# Exploring a minibinder against cytochrome b-c1 complex subunit 7

The target is subunit 7 of the cytochrome b-c1 complex, part of the mitochondrial respiratory chain, from a flowering plant (Mesangiospermae). The site is mostly helical, with some loop residues, and mixes charged, polar and hydrophobic side chains.

Target sequence: MASLLKAFIDPKKNFLARMHMKAISTRLRRYGLRYDDLYDQYYSMDIKEAMNRLPREVVDARNQRLKRAMDLSMKHEYLPKDLQAVQTPFRGYLQDMLALG

Starting minibinder, 64 residues: QSIKERIRLAMERVYLYKAANPGASATTKRGIDYAIKKYDGGVPDDEEPDFFLALIAFLQYTQQ

Predicted complex (target, then binder):
């Protein structure tokens, strides 16, 4: 997961990067997760501070997505296909807060 | 860092969390038990990305 964040701009690497991002998108949709849900405050004060600035509604929605993903994983299930299709795995909520730092 | 190393580091946090939180909710305890049982039983290579996502979701959930 983290290694795909460092995909390069090179044209051949852009094709490989798009395939990797599609694979990430597919996996995130299966569990109803967003990419920004994976940023880990355990190792970064910047992430922890950004998390503290989020509106309560955003935090609550994030926590509910995390709980759902955990439950699906324990049951060895995915979201129904209709729900997978409407997920927005790359709709961010955290990266702007990290940039303001 | 390989996916195996990322899983190992995440599991270290699961063990630490378990030791620090004997009063965790039943749902959290089920997640801990699932993670430990899956990891100790050997995670097949093709299941590693899904297992890593589950570990990250669990660990992030416990930090709320």
């Amino acid at each position: 997961m983290a290694s795909l964040l460092k995909a390069f701009i090179d044209p051949k690497k852009n094709f490989l990067a798009r395939m990797h991002m599609k694979a990430i998108s597919t996996r995130l949709r299966r569990y109803g997760l967003r990419y920004d849900d994976l940023y880990d405050q355990y190792y970064s004060m910047d992430i922890k501070e950004a998390m503290n600035r989020l509106p309560r509604e955003v935090v609550d929605a994030r926590n509910q997505r995390l709980k759902r993903a955990m439950d699906l994983s324990m049951k060895h299930e995915y979201l129904p296909k209709d729900l997978q299709a409407v997920q927005t795995p790359f709709r961010g909520y955290l990266q702007d807060m990290l940039a303001l730092g | 860092q390989s996916i195996k190393e990322r899983i190992r580091l995440a599991m270290e946090r699961v063990y630490l969390y378990k030791a620090a939180n004997p009063g965790a909710s039943a749902t959290t305890k089920r997640g801990i038990d699932y993670a430990i049982k899956k990891y100790d039983g050997g995670v097949p290579d093709d299941e590693e990305p899904d297992f890593f996502l589950a570990l990250i979701a669990f660990l992030q959930y416990t930090q709320q």

All structures and binding outcomes here are computational estimates, and none has been measured. Each step ranks a variant against the parent, the best design so far. Mutations are always in the binder.

## Step 1

What do P49→W and F52→Y, both in helix 3, do together?

Prediction: Computed binding goes down, and the parent stays. Tryptophan rests against target R27 as proline did, and position 52 still makes no lasting contact. Binder Y34 and D50 gain hydrogen bonds to target S73 and Y78, respectively, so the contacts do not explain the decline.

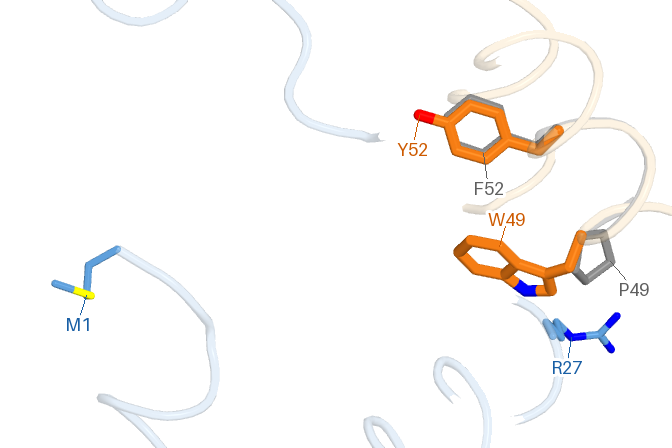
P49→W and F52→Y, with old side chains in gray, new ones in orange, and target M1 and R27 in blue. The close-ups each come from a single predicted structure, whose polar contacts are dashed; the text counts only contacts that most of the models share.

## Step 2

How does R13→K in helix 1 fare?

Prediction: The calculation disfavors it. Lysine keeps the salt bridge to target D40 but loses the packing against target Y42 and Y43. Arginine's flat guanidinium group probably suits those rings in a way that charge alone cannot.

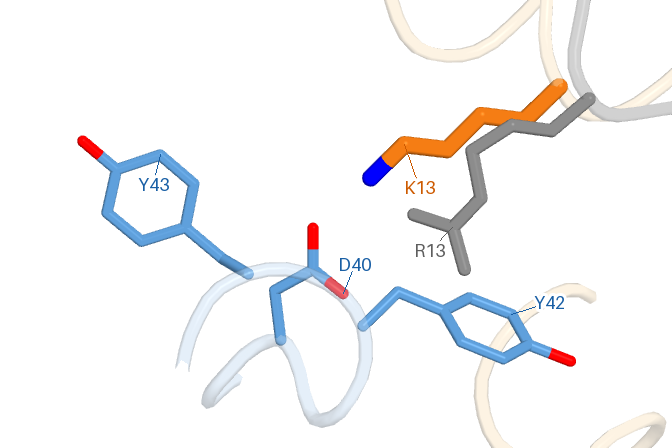
R13→K beside target D40, Y42 and Y43.

## Step 3

What follows from Q60→V in helix 3?

Prediction: The modelled interface improves, and this variant becomes the parent. Valine gives up hydrogen bonds to target R62 and the Y39 backbone, keeps contact with L66 and adds D40. A shorter side chain may fit better here, though contacts also shift elsewhere, with binder L53 reaching target L28.

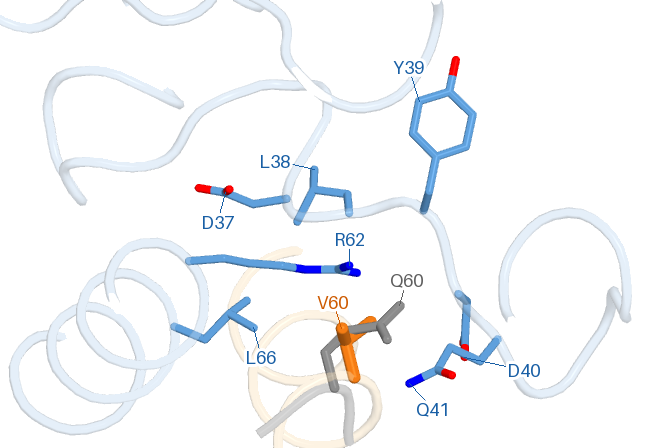
Q60→V among target Y39, D40, R62 and L66.

## Step 4

What happens with D50→E in helix 3?

Prediction: Computed binding drops sharply, and the binder cannot be placed reliably. The parent's aspartate forms a salt bridge with target R27, lies against Y31 and hydrogen-bonds to Y78. Glutamate has the same charge, so its extra length is the likely problem.

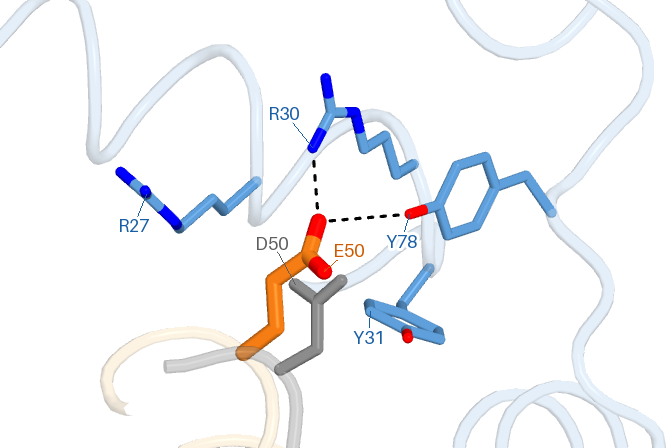
D50→E with target R27, R30, Y31 and Y78.

## Step 5

What is the effect of K38→Q in helix 2?

Prediction: Computed binding is about level, so the parent stays. Either side chain only grazes target H76, suggesting that this charge matters little.

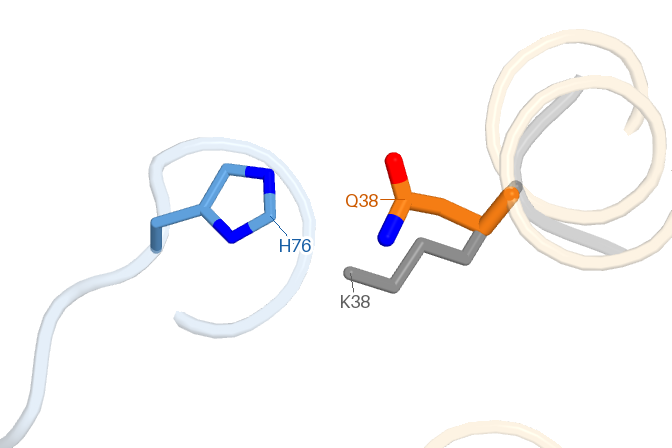
K38→Q near target H76.

## Step 6

What if R13→D in helix 1 accompanies P49→Y in helix 3?

Prediction: The pair is strongly disfavored by the calculation, leaving no dependable model of the complex. Aspartate would put a negative charge near target D40, arginine's former partner. Repulsion is plausible, but tyrosine replacing proline beside target R27 may also contribute.

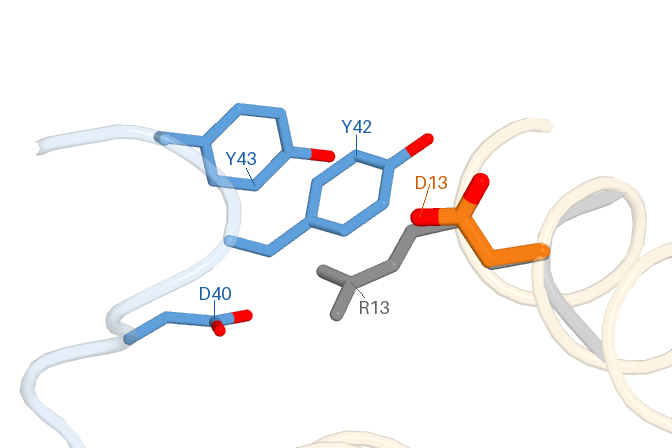
R13→D overlaid on the parent's pose, with target D40, Y42 and Y43.

## Step 7

How does L53→I in helix 3 compare with the parent?

Prediction: The modelled interaction gets weaker. Leucine nestles among target R27, L28, Y31, L33 and L38, whereas isoleucine keeps only R27. Branching closer to the backbone probably stops it filling this largely hydrophobic patch.

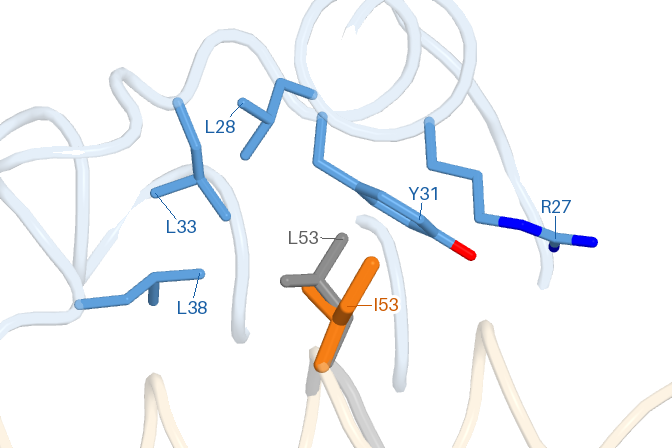
L53→I among target R27, L28, Y31, L33 and L38.

## Step 8

What about P49→D together with L53→I in helix 3?

Prediction: The modelled interface deteriorates greatly. Isoleucine again contacts only target R27, while binder D49 gains a salt bridge to that arginine and binder D50 gains one to target R30. Since L53→I alone costs less, P49→D appears to add harm, which the new contacts do not explain.

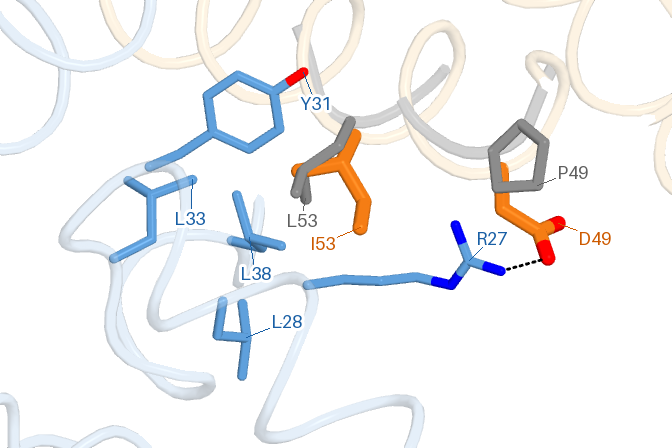
P49→D and L53→I with target R27, Y31, L33 and L38.

## Step 9

What does R13→M do in helix 1?

Prediction: It is predicted to be very harmful, and the binder's position becomes uncertain. Methionine is long but offers neither a charge for target D40 nor a flat group for Y42 and Y43. Lysine's milder decline suggests that the charge matters.

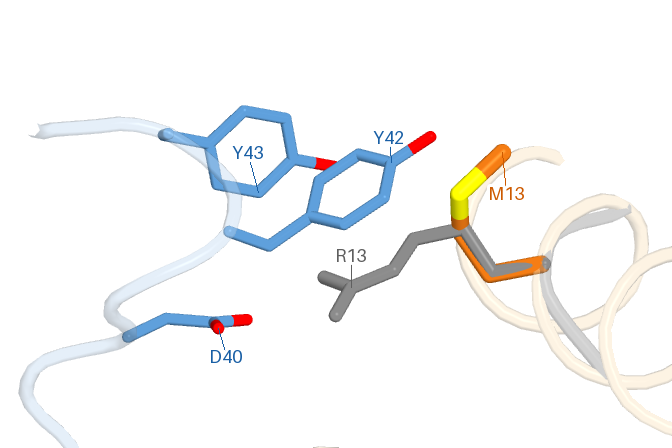
R13→M superimposed on the parent's pose, beside target D40, Y42 and Y43.

## Step 10

How do T28→V in helix 2 and V60→N in helix 3 fare together?

Prediction: Computed binding goes up, and both mutations are carried forward. Asparagine keeps valine's contact with target L66 and hydrogen-bonds to the backbone of target D37 and Y39. Position 28 has no persistent target contact before or after. The short amide is the likelier cause, but neither mutation is tested alone.

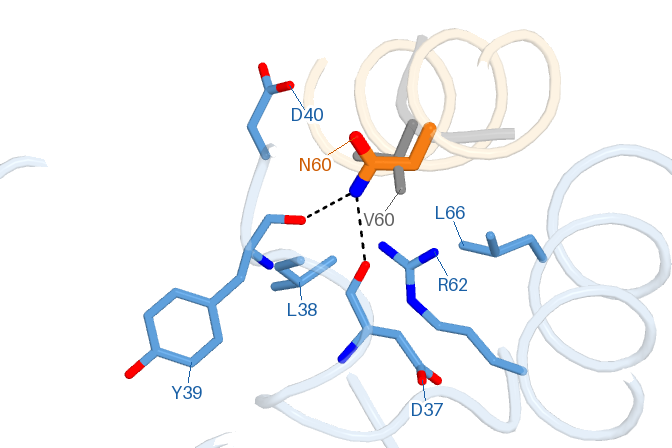
V60→N with target D37, Y39, D40 and L66.

## Step 11

What comes of A57→W in helix 3?

Prediction: The modelled interaction gets much weaker, with no trustworthy bound arrangement. Alanine sits just within reach of target L66, A69 and M70, where there is probably too little room for an indole ring.

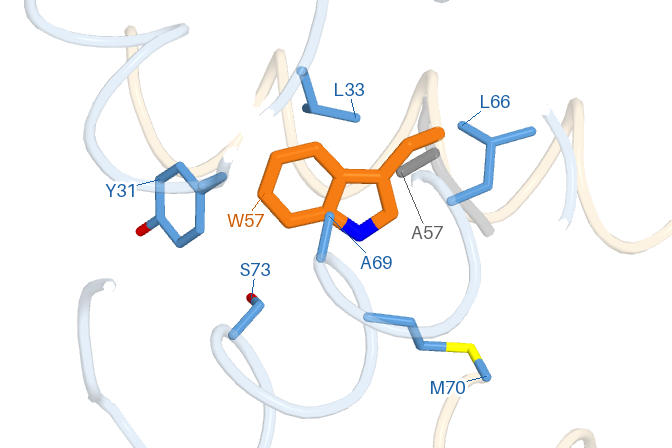
A57→W facing target L66, A69 and M70.

## Step 12

What happens with D50→F in helix 3 plus Q64→N at the binder's tail?

Prediction: Computed binding falls steeply, and no reliable complex emerges. Phenylalanine cannot reproduce aspartate's salt bridge to target R27 or its hydrogen bond to target Y31. Shortening binder Q64 may also disturb its hydrogen bond to target N63, and the effects cannot be separated.

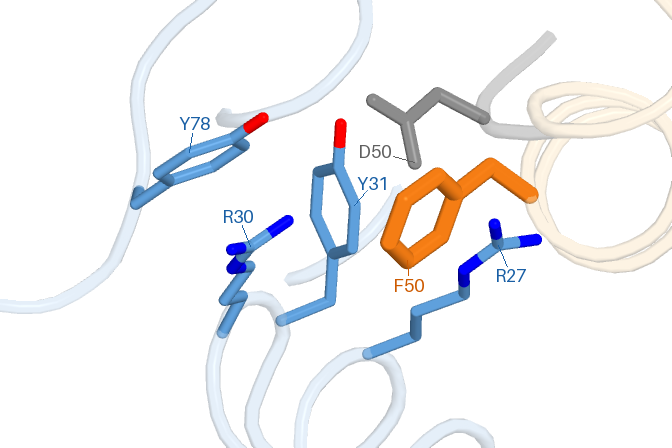
D50→F near target R27, R30, Y31 and Y78.

## Step 13

How does the design respond to N60→F in helix 3?

Prediction: The mutation is disfavored by the calculation. The ring spreads over target D37 through D40 and L66 but loses the backbone hydrogen bonds. Binder R13 also parts from target Y43, and binder I56 from target L38, suggesting that the bulk unsettles other contacts.

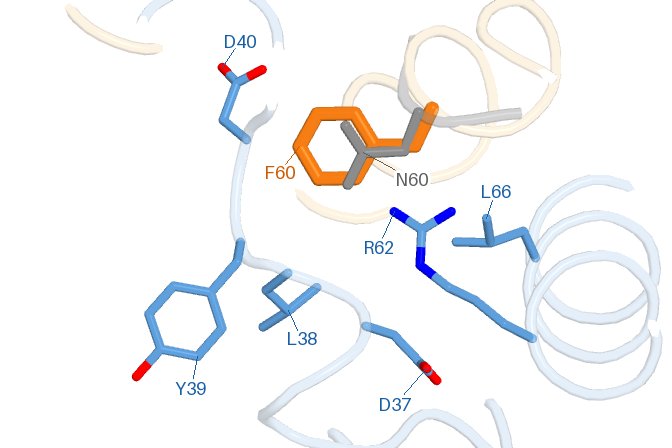
N60→F with target D37, L38, Y39, D40 and L66.

## Step 14

What do R30→D in helix 2 and F58→Q in helix 3 bring?

Prediction: The modelled interface deteriorates severely, leaving the binder's placement in doubt. In the parent, binder R30 brushes target M74 and binder F58 leans on target M70. More polarity beside M70, the charge reversal, or both could be responsible.

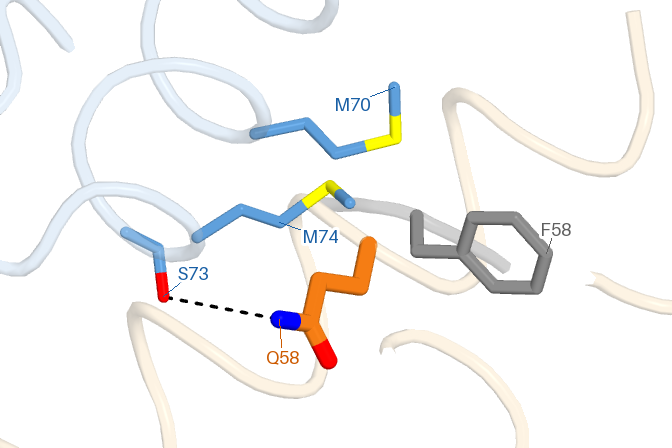
F58→Q beside target M70, S73 and M74.

## Step 15

What is the result of A54→F in helix 3?

Prediction: The calculation favors it, and it joins the parent. Alanine scarcely reaches target S73, while phenylalanine covers M70, S73 and M74, probably burying hydrophobic methionine surface. Binder Y34 also trades its hydrogen bond to the target S73 backbone for packing against H76.

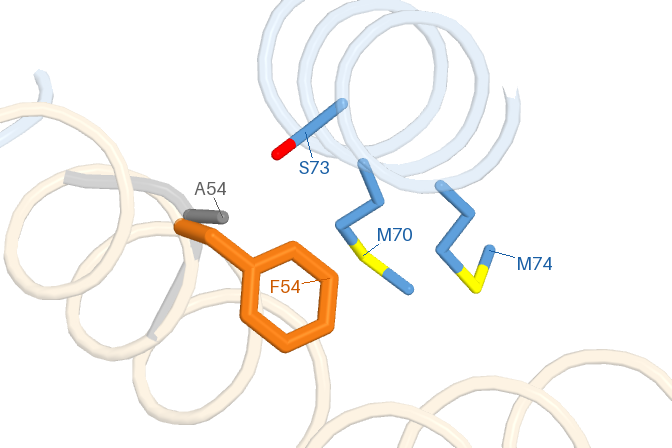
A54→F against target M70, S73 and M74.

## Step 16

How does G31→A in helix 2 fare?

Prediction: It is predicted to be harmless but no real help, and is not kept. The added methyl firms up a marginal contact with target M74, while binder L53 loses target Y31 and L33. These changes may cancel.

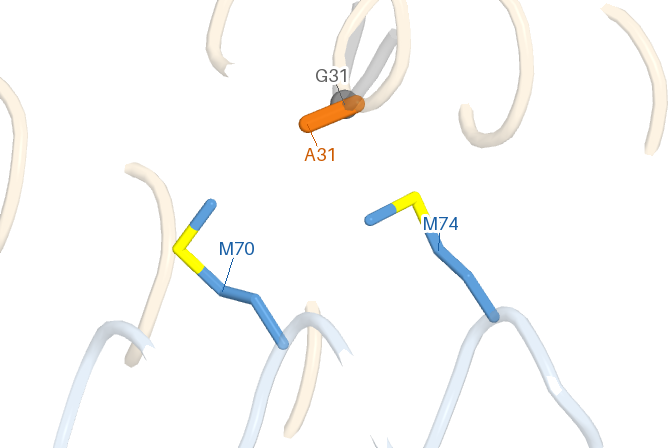
G31→A near target M70 and M74.

## Step 17

What does F58→M do in helix 3?

Prediction: The modelled interaction is about as strong, and the parent stays. Methionine lies against target M70 as phenylalanine did, and binder Y61 adds contact with target N63. A ring seems unnecessary at position 58.

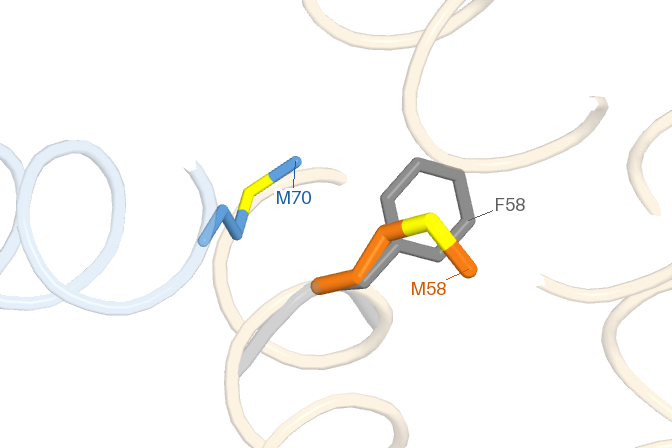
F58→M beside target M70.

## Step 18

What follows from A19→K in helix 1 with T27→F in helix 2?

Prediction: Computed binding hardly changes, so neither is kept. Position 19 still makes no steady contact. Threonine only skims target K67 and M70, whereas phenylalanine presses on both, plus D71 and M74. Losses elsewhere, including binder R13 against target Y43, may offset this.

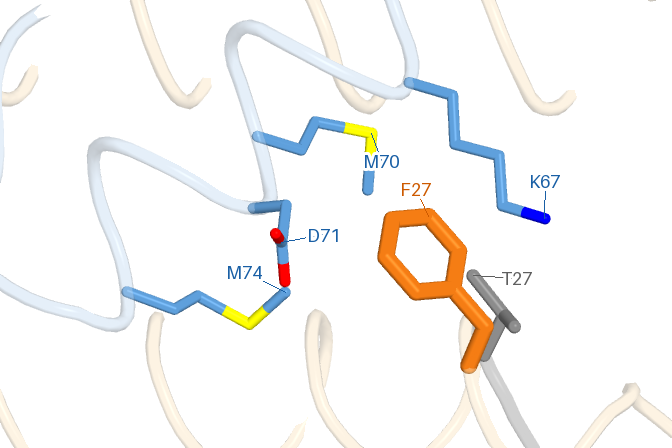
T27→F with target K67, M70, D71 and M74.

## Step 19

What is the effect of Y61→E in helix 3?

Prediction: It is predicted to be highly harmful. Glutamate still contacts target L66, K67 and M70, and binder L53 loses target L33, a small change for so large a decline. Placing a charge against mostly nonpolar surface may be the cost.

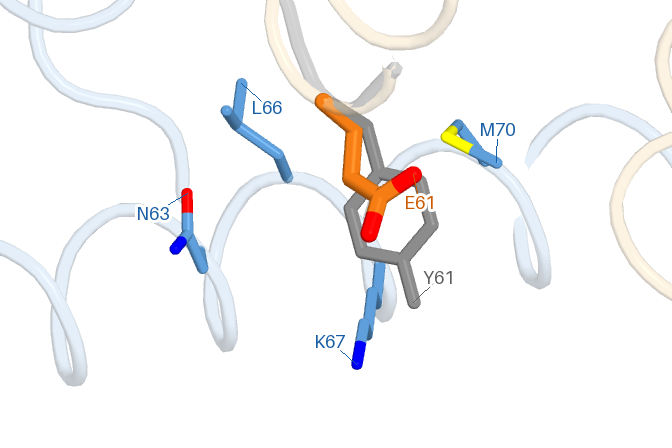
Y61→E among target N63, L66, K67 and M70.

## What does this target want from a binder?

The best design in the series comes from step 15. It carries T28→V, Q60→N and A54→F, and its computed binding is far stronger than that of the start.

Final sequence: QSIKERIRLAMERVYLYKAANPGASATVKRGIDYAIKKYDGGVPDDEEPDFFLFLIAFLNYTQQ

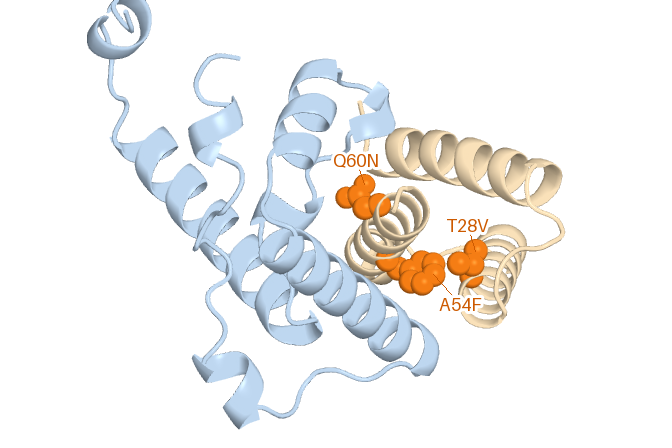
The final complex, with the target in pale blue, the binder in pale orange and side chains that differ from the start as orange spheres.

The predictions favor an interface carried by binder helix 3, supported by arginine at position 13 against target D40, Y42 and Y43. Along that helix, they favor aspartate at 50 for target R27 and Y31, leucine at 53 for the patch around target L33 and L38, and phenylalanine at 54 over target M70 and M74. Binder position 58 accepts phenylalanine or methionine, and 61 prefers tyrosine to glutamate. Position 60 suits a compact residue, with asparagine able to hydrogen-bond to the target backbone.

The predictions argue against bulk at binder positions 57 and 60, loss of the positive charge at 13, and even conservative replacements at 13, 50 and 53. Extra contacts alone do not ensure stronger computed binding, so a new side chain is best judged by both its own fit and the contacts it preserves.